# A nanobody against the HPr protein of Gilvimarinus

The target was an HPr family phosphocarrier protein from Gilvimarinus: MPQRTVTIVNRKGLHARSAAKLVALGKELPCKVEIHHCDKRADCTSMMALMMLAAGLGTEICVHAEGERAEDALNAVCQLIEAGFDELNEE

The starting binder was a nanobody (VHH): QLQLVESGGGLVQAGGSMRLSCAASGSISNYFIGWHRQAPGKQRELVAAIDGDDSAVDDSVKGRFTISRDNTKNTVYLQMNSLKVEDTAVYYCARLDFGVGGSEYWGQGTQVTVSS

The site comprised the target's helical residues Ala16, Arg17, Ala20, Met47, Met48 and Met52, together with helical Met51 and a strand residue, Lys40. Numbering runs sequentially along each chain and follows no antibody scheme. However plausible, all structures and binding effects here were computed, and none was measured. Each variant was made from the best design so far, the incumbent, and compared with it.

## The CDR3 loop

Swapped into the starting design, Ala56Tyr, Phe98Asn and Glu104Asp impaired predicted binding. The first lay in CDR2 and the others in CDR3. Neither design could be placed reliably on the target, so no contacts explained the difference.

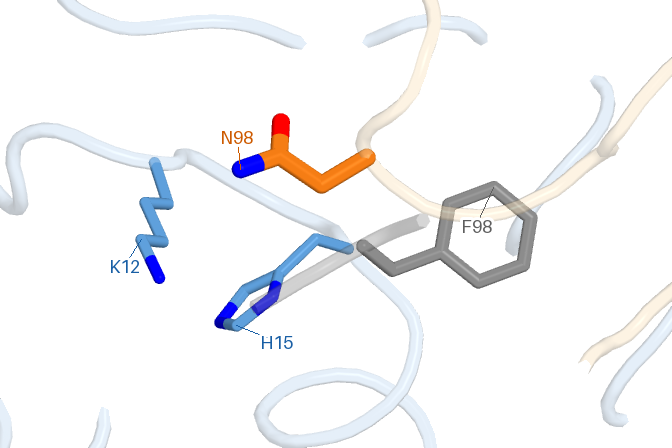
Phe98Asn near target Lys12 and His15, with the old binder laid onto the new pose (old side chain gray, new orange, target residues blue). These views use one predicted model apiece and draw its polar contacts as dashes; a bond that most other predictions lack is treated as absent in the text.

Phe98Thr alone appeared favorable to modelled binding, and this variant became the incumbent. The previously uncertain complex took on a defined pose, with Thr98 resting against target Ala16, Ala20 and Met47. Alanines leave a helix surface exposed, and a short side chain may have allowed a closer approach than the phenyl ring did.

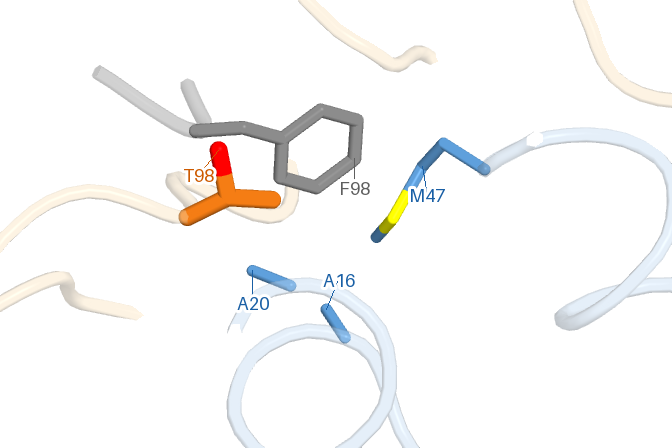
Phe98Thr beside target Ala16, Ala20 and Met47.

The Glu104Asp variant was predicted to engage the target less strongly than the incumbent. Glu104 had only grazed target Lys12 and His15, yet shortening it by one methylene group left the pose uncertain. Such faint contacts did not readily explain the loss.

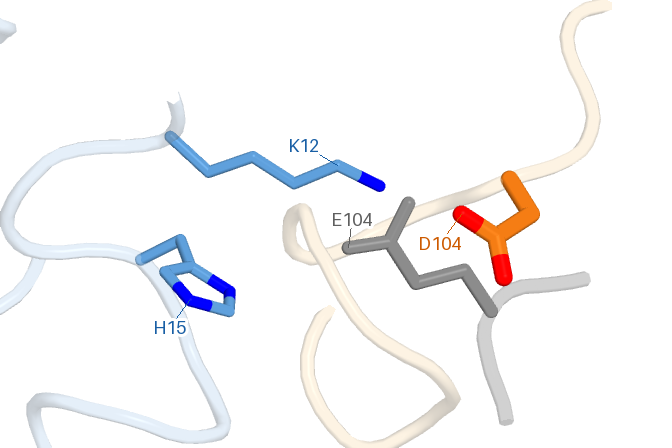
Glu104Asp beside target Lys12 and His15.

The mutant carrying Asp54Trp and Thr98Val was expected to bind less avidly than the incumbent. Asp54, in CDR2, had brushed target Met48, while Thr98 had lain against target Ala16, Ala20 and Met47. The variant had no dependable pose. Valine resembles threonine in shape but lacks its hydroxyl, and either that loss or the bulky tryptophan could have been responsible.

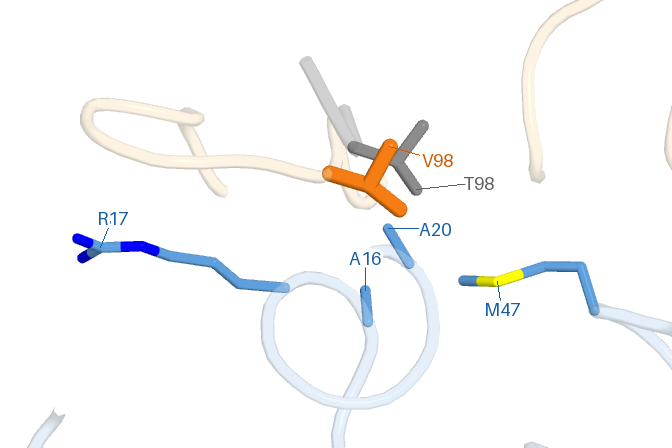
Thr98Val, laid onto the earlier pose, with target Ala16, Arg17, Ala20 and Met47.

## CDR2 and CDR3 along the helices

Ser55Thr and Ala56Gly together rendered the binder stickier toward the target in the model, and both were carried forward. Residue 55 skimmed target Met48 before and after. Ala56 had pressed against target Met48 and Met52, whereas Gly56 met them only lightly. Glycine may have relieved crowding or eased a turn in CDR2, although neither replacement was tested alone.

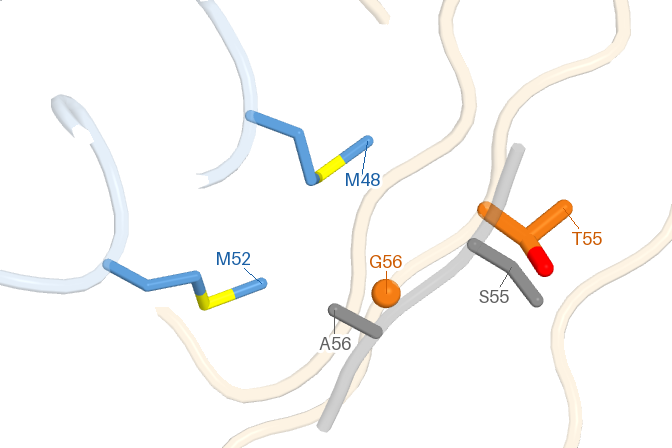
Ala56Gly and Ser55Thr beside target Met48 and Met52.

Introduced into this incumbent, Ala49Phe, Thr98Tyr and Gly99Lys severely impaired predicted binding. Ala49 in CDR2 had sat against target Met48, Thr98 against target Ala16 and Ala20, and Gly99 just within reach of target Arg17. No reliable pose remained. All three replacements added bulk where small residues had met the target, and the lysine may also have been repelled by the arginine.

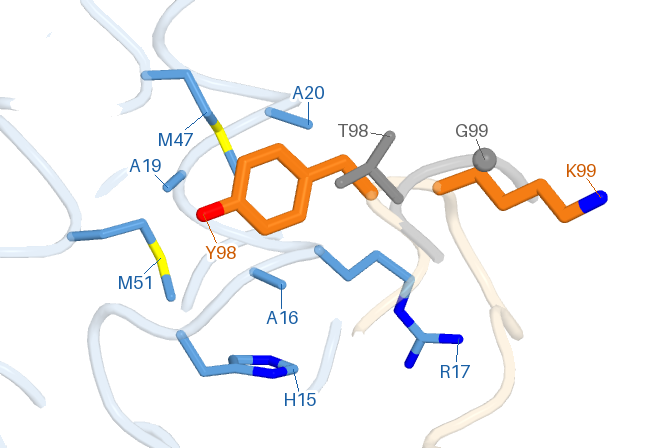
Thr98Tyr and Gly99Lys, laid onto the earlier pose, with target residues including Ala16, Arg17, Ala20 and Met47.

Thr55Asp, Val57Leu and Leu96Val seemed unfavorable to computed binding. Residues 55 and 57 kept their glancing contacts with target Met48 and Met52, respectively. In CDR3, Val96 retained the leucine's contact with target Ala16 and added target Met47. Thr98 moved from target Ala16 to Met47, while the binder's Glu104 settled against that alanine. The new contacts thus suggested a shifted loop more than a better fit.

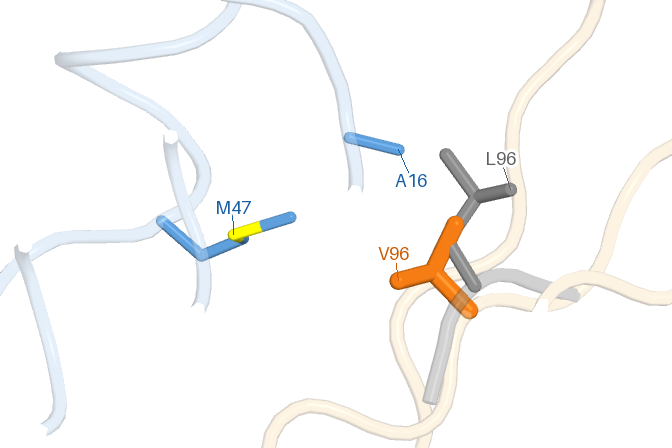
Leu96Val with target Ala16 and Met47, the old binder laid onto the new pose.

The variant with Thr55Asn and Glu104Tyr was predicted to engage the target far less strongly than the incumbent. Asn55 grazed target Met48 as threonine had. Tyr104 exchanged the glutamate's faint contacts with target Lys12 and His15 for packing on target Ala16, while Thr98 lost its hold on target Ala16 and Ala20. The ring may have displaced the threonine from that surface.

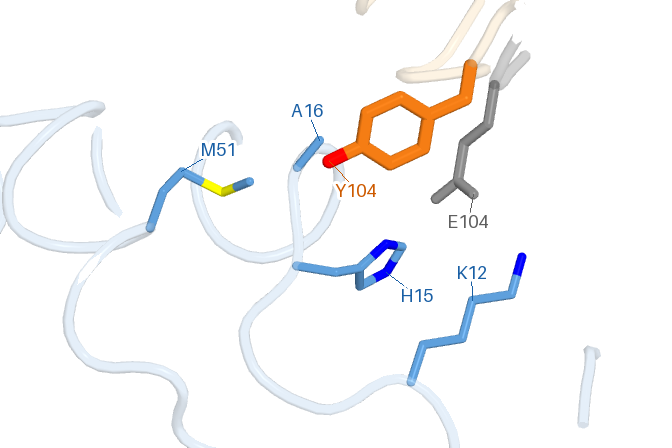
Glu104Tyr with target Lys12, His15, Ala16 and Met51.

## Around the target's methionines and Lys40

The mutant bearing Ala49Arg and Asp54Asn was expected to bind much less avidly. In the incumbent, both original residues lay against target Met48, but the variant could not be placed with confidence. A long, charged arginine probably suited this nonpolar contact poorly, though its effect was not isolated.

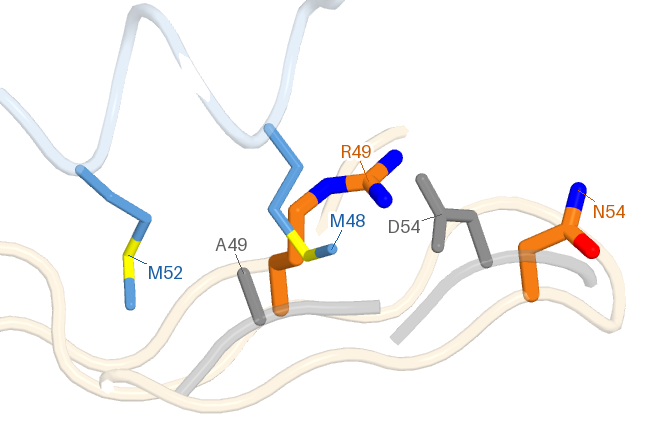
Ala49Arg and Asp54Asn beside target Met48 and Met52.

Asp54Glu left the modelled binder about as sticky as before, and the incumbent kept its aspartate. Both acids rested against target Met48, so the position evidently had room for an extra methylene group.

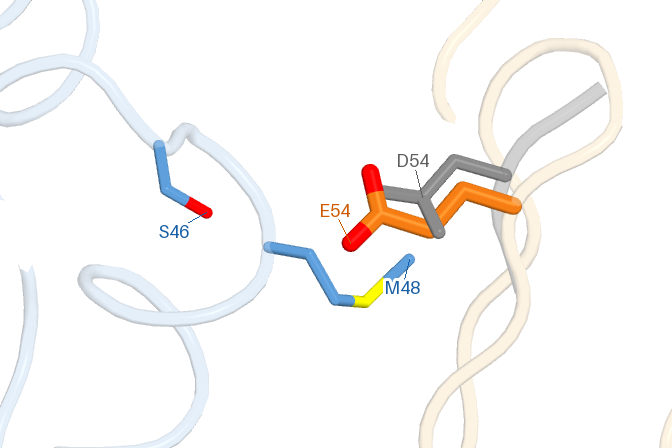
Asp54Glu beside target Ser46 and Met48.

Placed in the incumbent, Gly56Glu, Val57Ile and Asp58Asn greatly weakened predicted binding. Gly56 had skirted target Met48 and Met52, Val57 had brushed the latter, and Asp58 had formed a salt bridge with target Lys40. The variant's pose was uncertain. It lacked the charge needed for that bridge and carried a new one beside the methionines, and either change could have been costly.

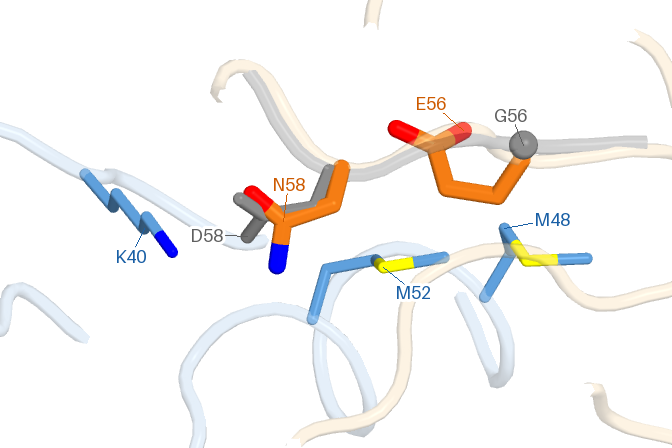
Gly56Glu and Asp58Asn, laid onto the earlier pose, with target Lys40, Met48 and Met52.

Phe32Tyr, Asp58Glu and Leu96His appeared strongly unfavorable to computed binding. In CDR1, Tyr32 preserved the phenylalanine's packing against target Met47, Met48 and Met51. His96 kept contact with target Ala16 and added target Met47. Glu58, despite its unchanged charge, lost the bridge to target Lys40 and merely grazed target Met52. The bridge may have depended on aspartate's length, although the more polar groups at 32 and 96 could also have contributed to the decline.

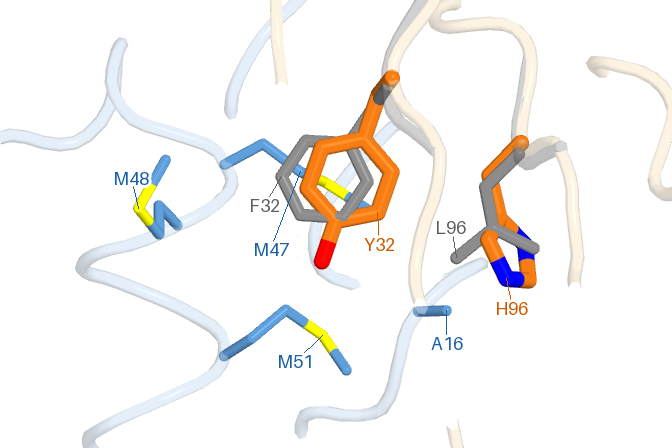
Phe32Tyr and Leu96His with target Ala16, Met47, Met48 and Met51, the old binder laid onto the new pose.

The Gly56Val variant was predicted to engage the target far more weakly than the incumbent. Glycine had lightly touched target Met48 and Met52, and with valine no trustworthy pose emerged. This single replacement suggested that the position lacked room for a branched side chain, or needed a backbone shape that valine resists. Both readings agreed with the earlier variants carrying tyrosine or glutamate there.

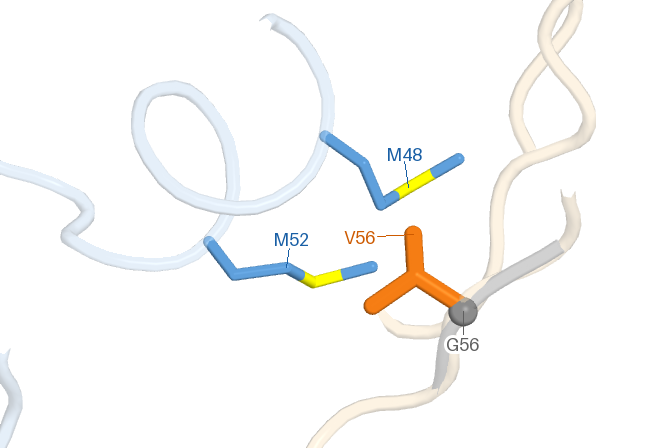
Gly56Val, laid onto the earlier pose, with target Met48 and Met52.

## The loops facing target Ala16, Arg17 and Met48

The mutant with Ile50Val and Glu104Leu was expected to bind far less avidly. Residue 50, in CDR2, remained at the fringe of target Met48. Leu104 left the glutamate's neighbors, target Lys12 and His15, for target Ala16. Leu96 gained contact with target Met47, and Thr98 came away from target Ala16 and Ala20. As with tyrosine, a large hydrophobic residue at 104 seemed to compete with Thr98.

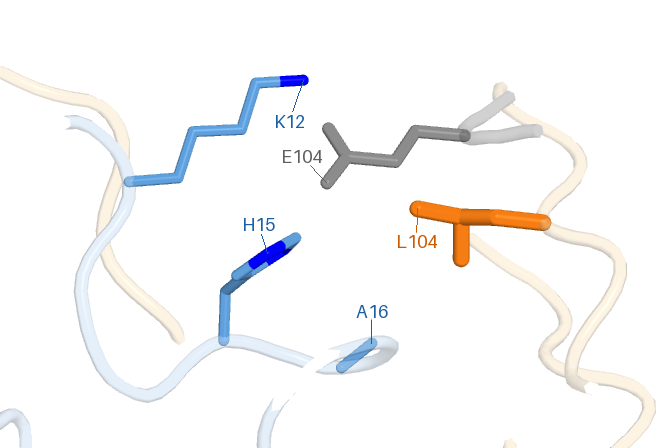
Glu104Leu beside target Lys12, His15 and Ala16.

Asp51Gln, Gly101His and Glu104Asp made the binder stickier in the prediction, and all three entered the incumbent. Gln51, in CDR2, brushed target Met47 and Met48 as aspartate had. Gly101 had grazed target Arg17, and Glu104 target Lys12 and His15, but their replacements made no lasting contact. Elsewhere, Thr98 released target Ala16, and the binder's Asp97 gained a backbone-to-backbone hydrogen bond with target Arg17.

That bond may have explained the gain, but no single replacement could be credited. Glu104Asp had been unfavorable alone in an earlier incumbent, so its cost either depended on context or was outweighed here.

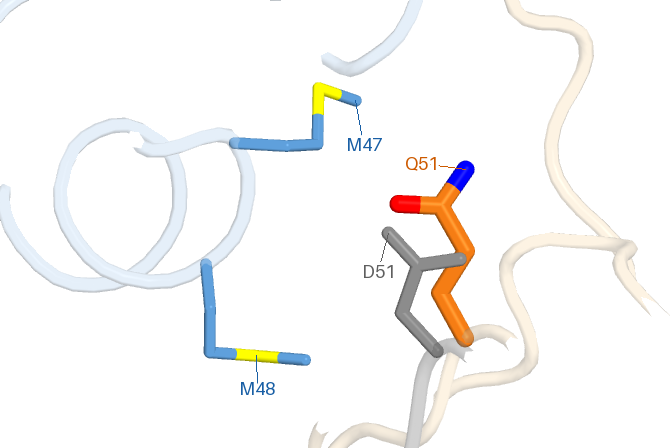
Asp51Gln beside target Met47 and Met48.

Swapped into the new incumbent, Gly99Ala sharply impaired predicted binding. Glycine had just reached target Arg17, whereas alanine had no steady partner. Leu96 also lost its packing on target Ala16, and Asp97 its hydrogen bond to target Arg17. That one methyl group disturbed both suggested that glycine permitted the loop shape those contacts required.

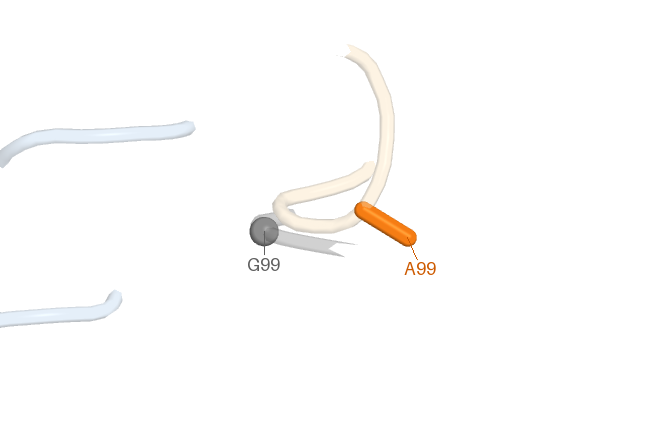
Gly99Ala, the old binder laid onto the new pose, with no target residue near enough to be drawn.

## CDR1 and CDR2 at the methionines

Phe32Val with Val57Tyr seemed roughly inconsequential for modelled binding, and the incumbent stood. Phe32 had spanned target Met47, Met48 and Met51, while Val32 reached only the last, and Ala49 lost its packing on target Met48. Tyr57 skimmed target Met52 as valine had. The contacts did not explain why the lost packing cost so little.

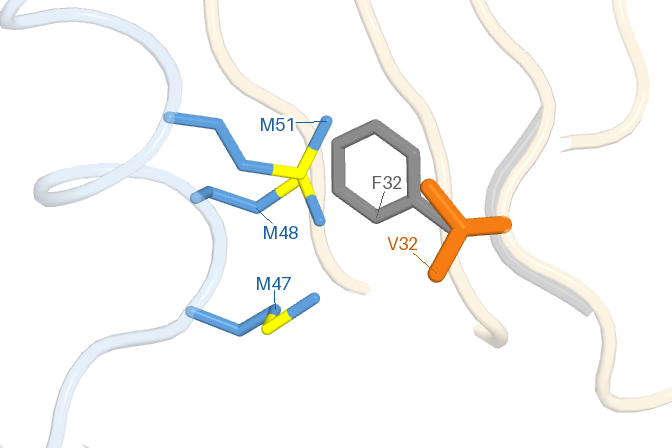
Phe32Val beside target Met47, Met48 and Met51.

## The whole interface

The best design carried Asp51Gln, Ser55Thr, Ala56Gly, Phe98Thr, Gly101His and Glu104Asp. It was predicted to bind far better than the starting nanobody, with moderate confidence in its interface.

Its sequence was: QLQLVESGGGLVQAGGSMRLSCAASGSISNYFIGWHRQAPGKQRELVAAIQGDDTGVDDSVKGRFTISRDNTKNTVYLQMNSLKVEDTAVYYCARLDTGVHGSDYWGQGTQVTVSS

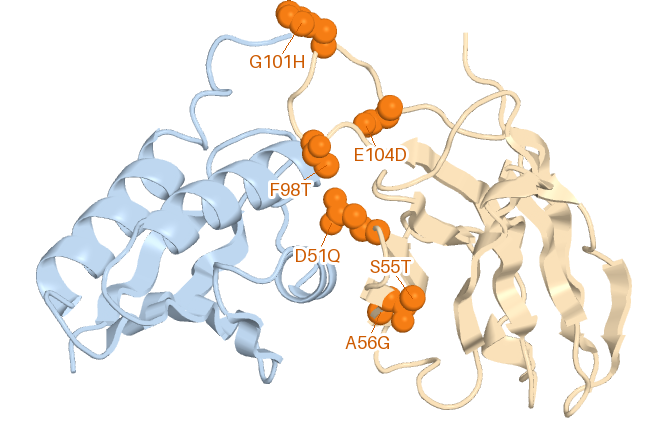
The final complex, with the target pale blue, the binder pale orange and side chains that differ from the start as orange spheres.

The predictions favored a binder that covered the target's methionines with mostly nonpolar groups. Phe32 lay on target Met47, Met48 and Met51, framework Leu46 on target Met51 and Met52, and Ala49 and Asp54 on target Met48. Leu96 added packing on target Ala16. The polar links were the salt bridge from Asp58 to target Lys40 and the backbone hydrogen bond from Asp97 to target Arg17. Position 54 accepted either acid, and position 32 tolerated valine, at least alongside Tyr57.

The clearest predicted preferences were for small residues in the binder's loops: glycine at 56 and 99, and threonine at 98. Less directly, because the replacements came in groups, the predictions argued against bulk at 49, large hydrophobic side chains at 104 and giving up aspartate at 58. On this surface they tended to favor loops that could lie close to the helices over larger side chains that offered new contacts.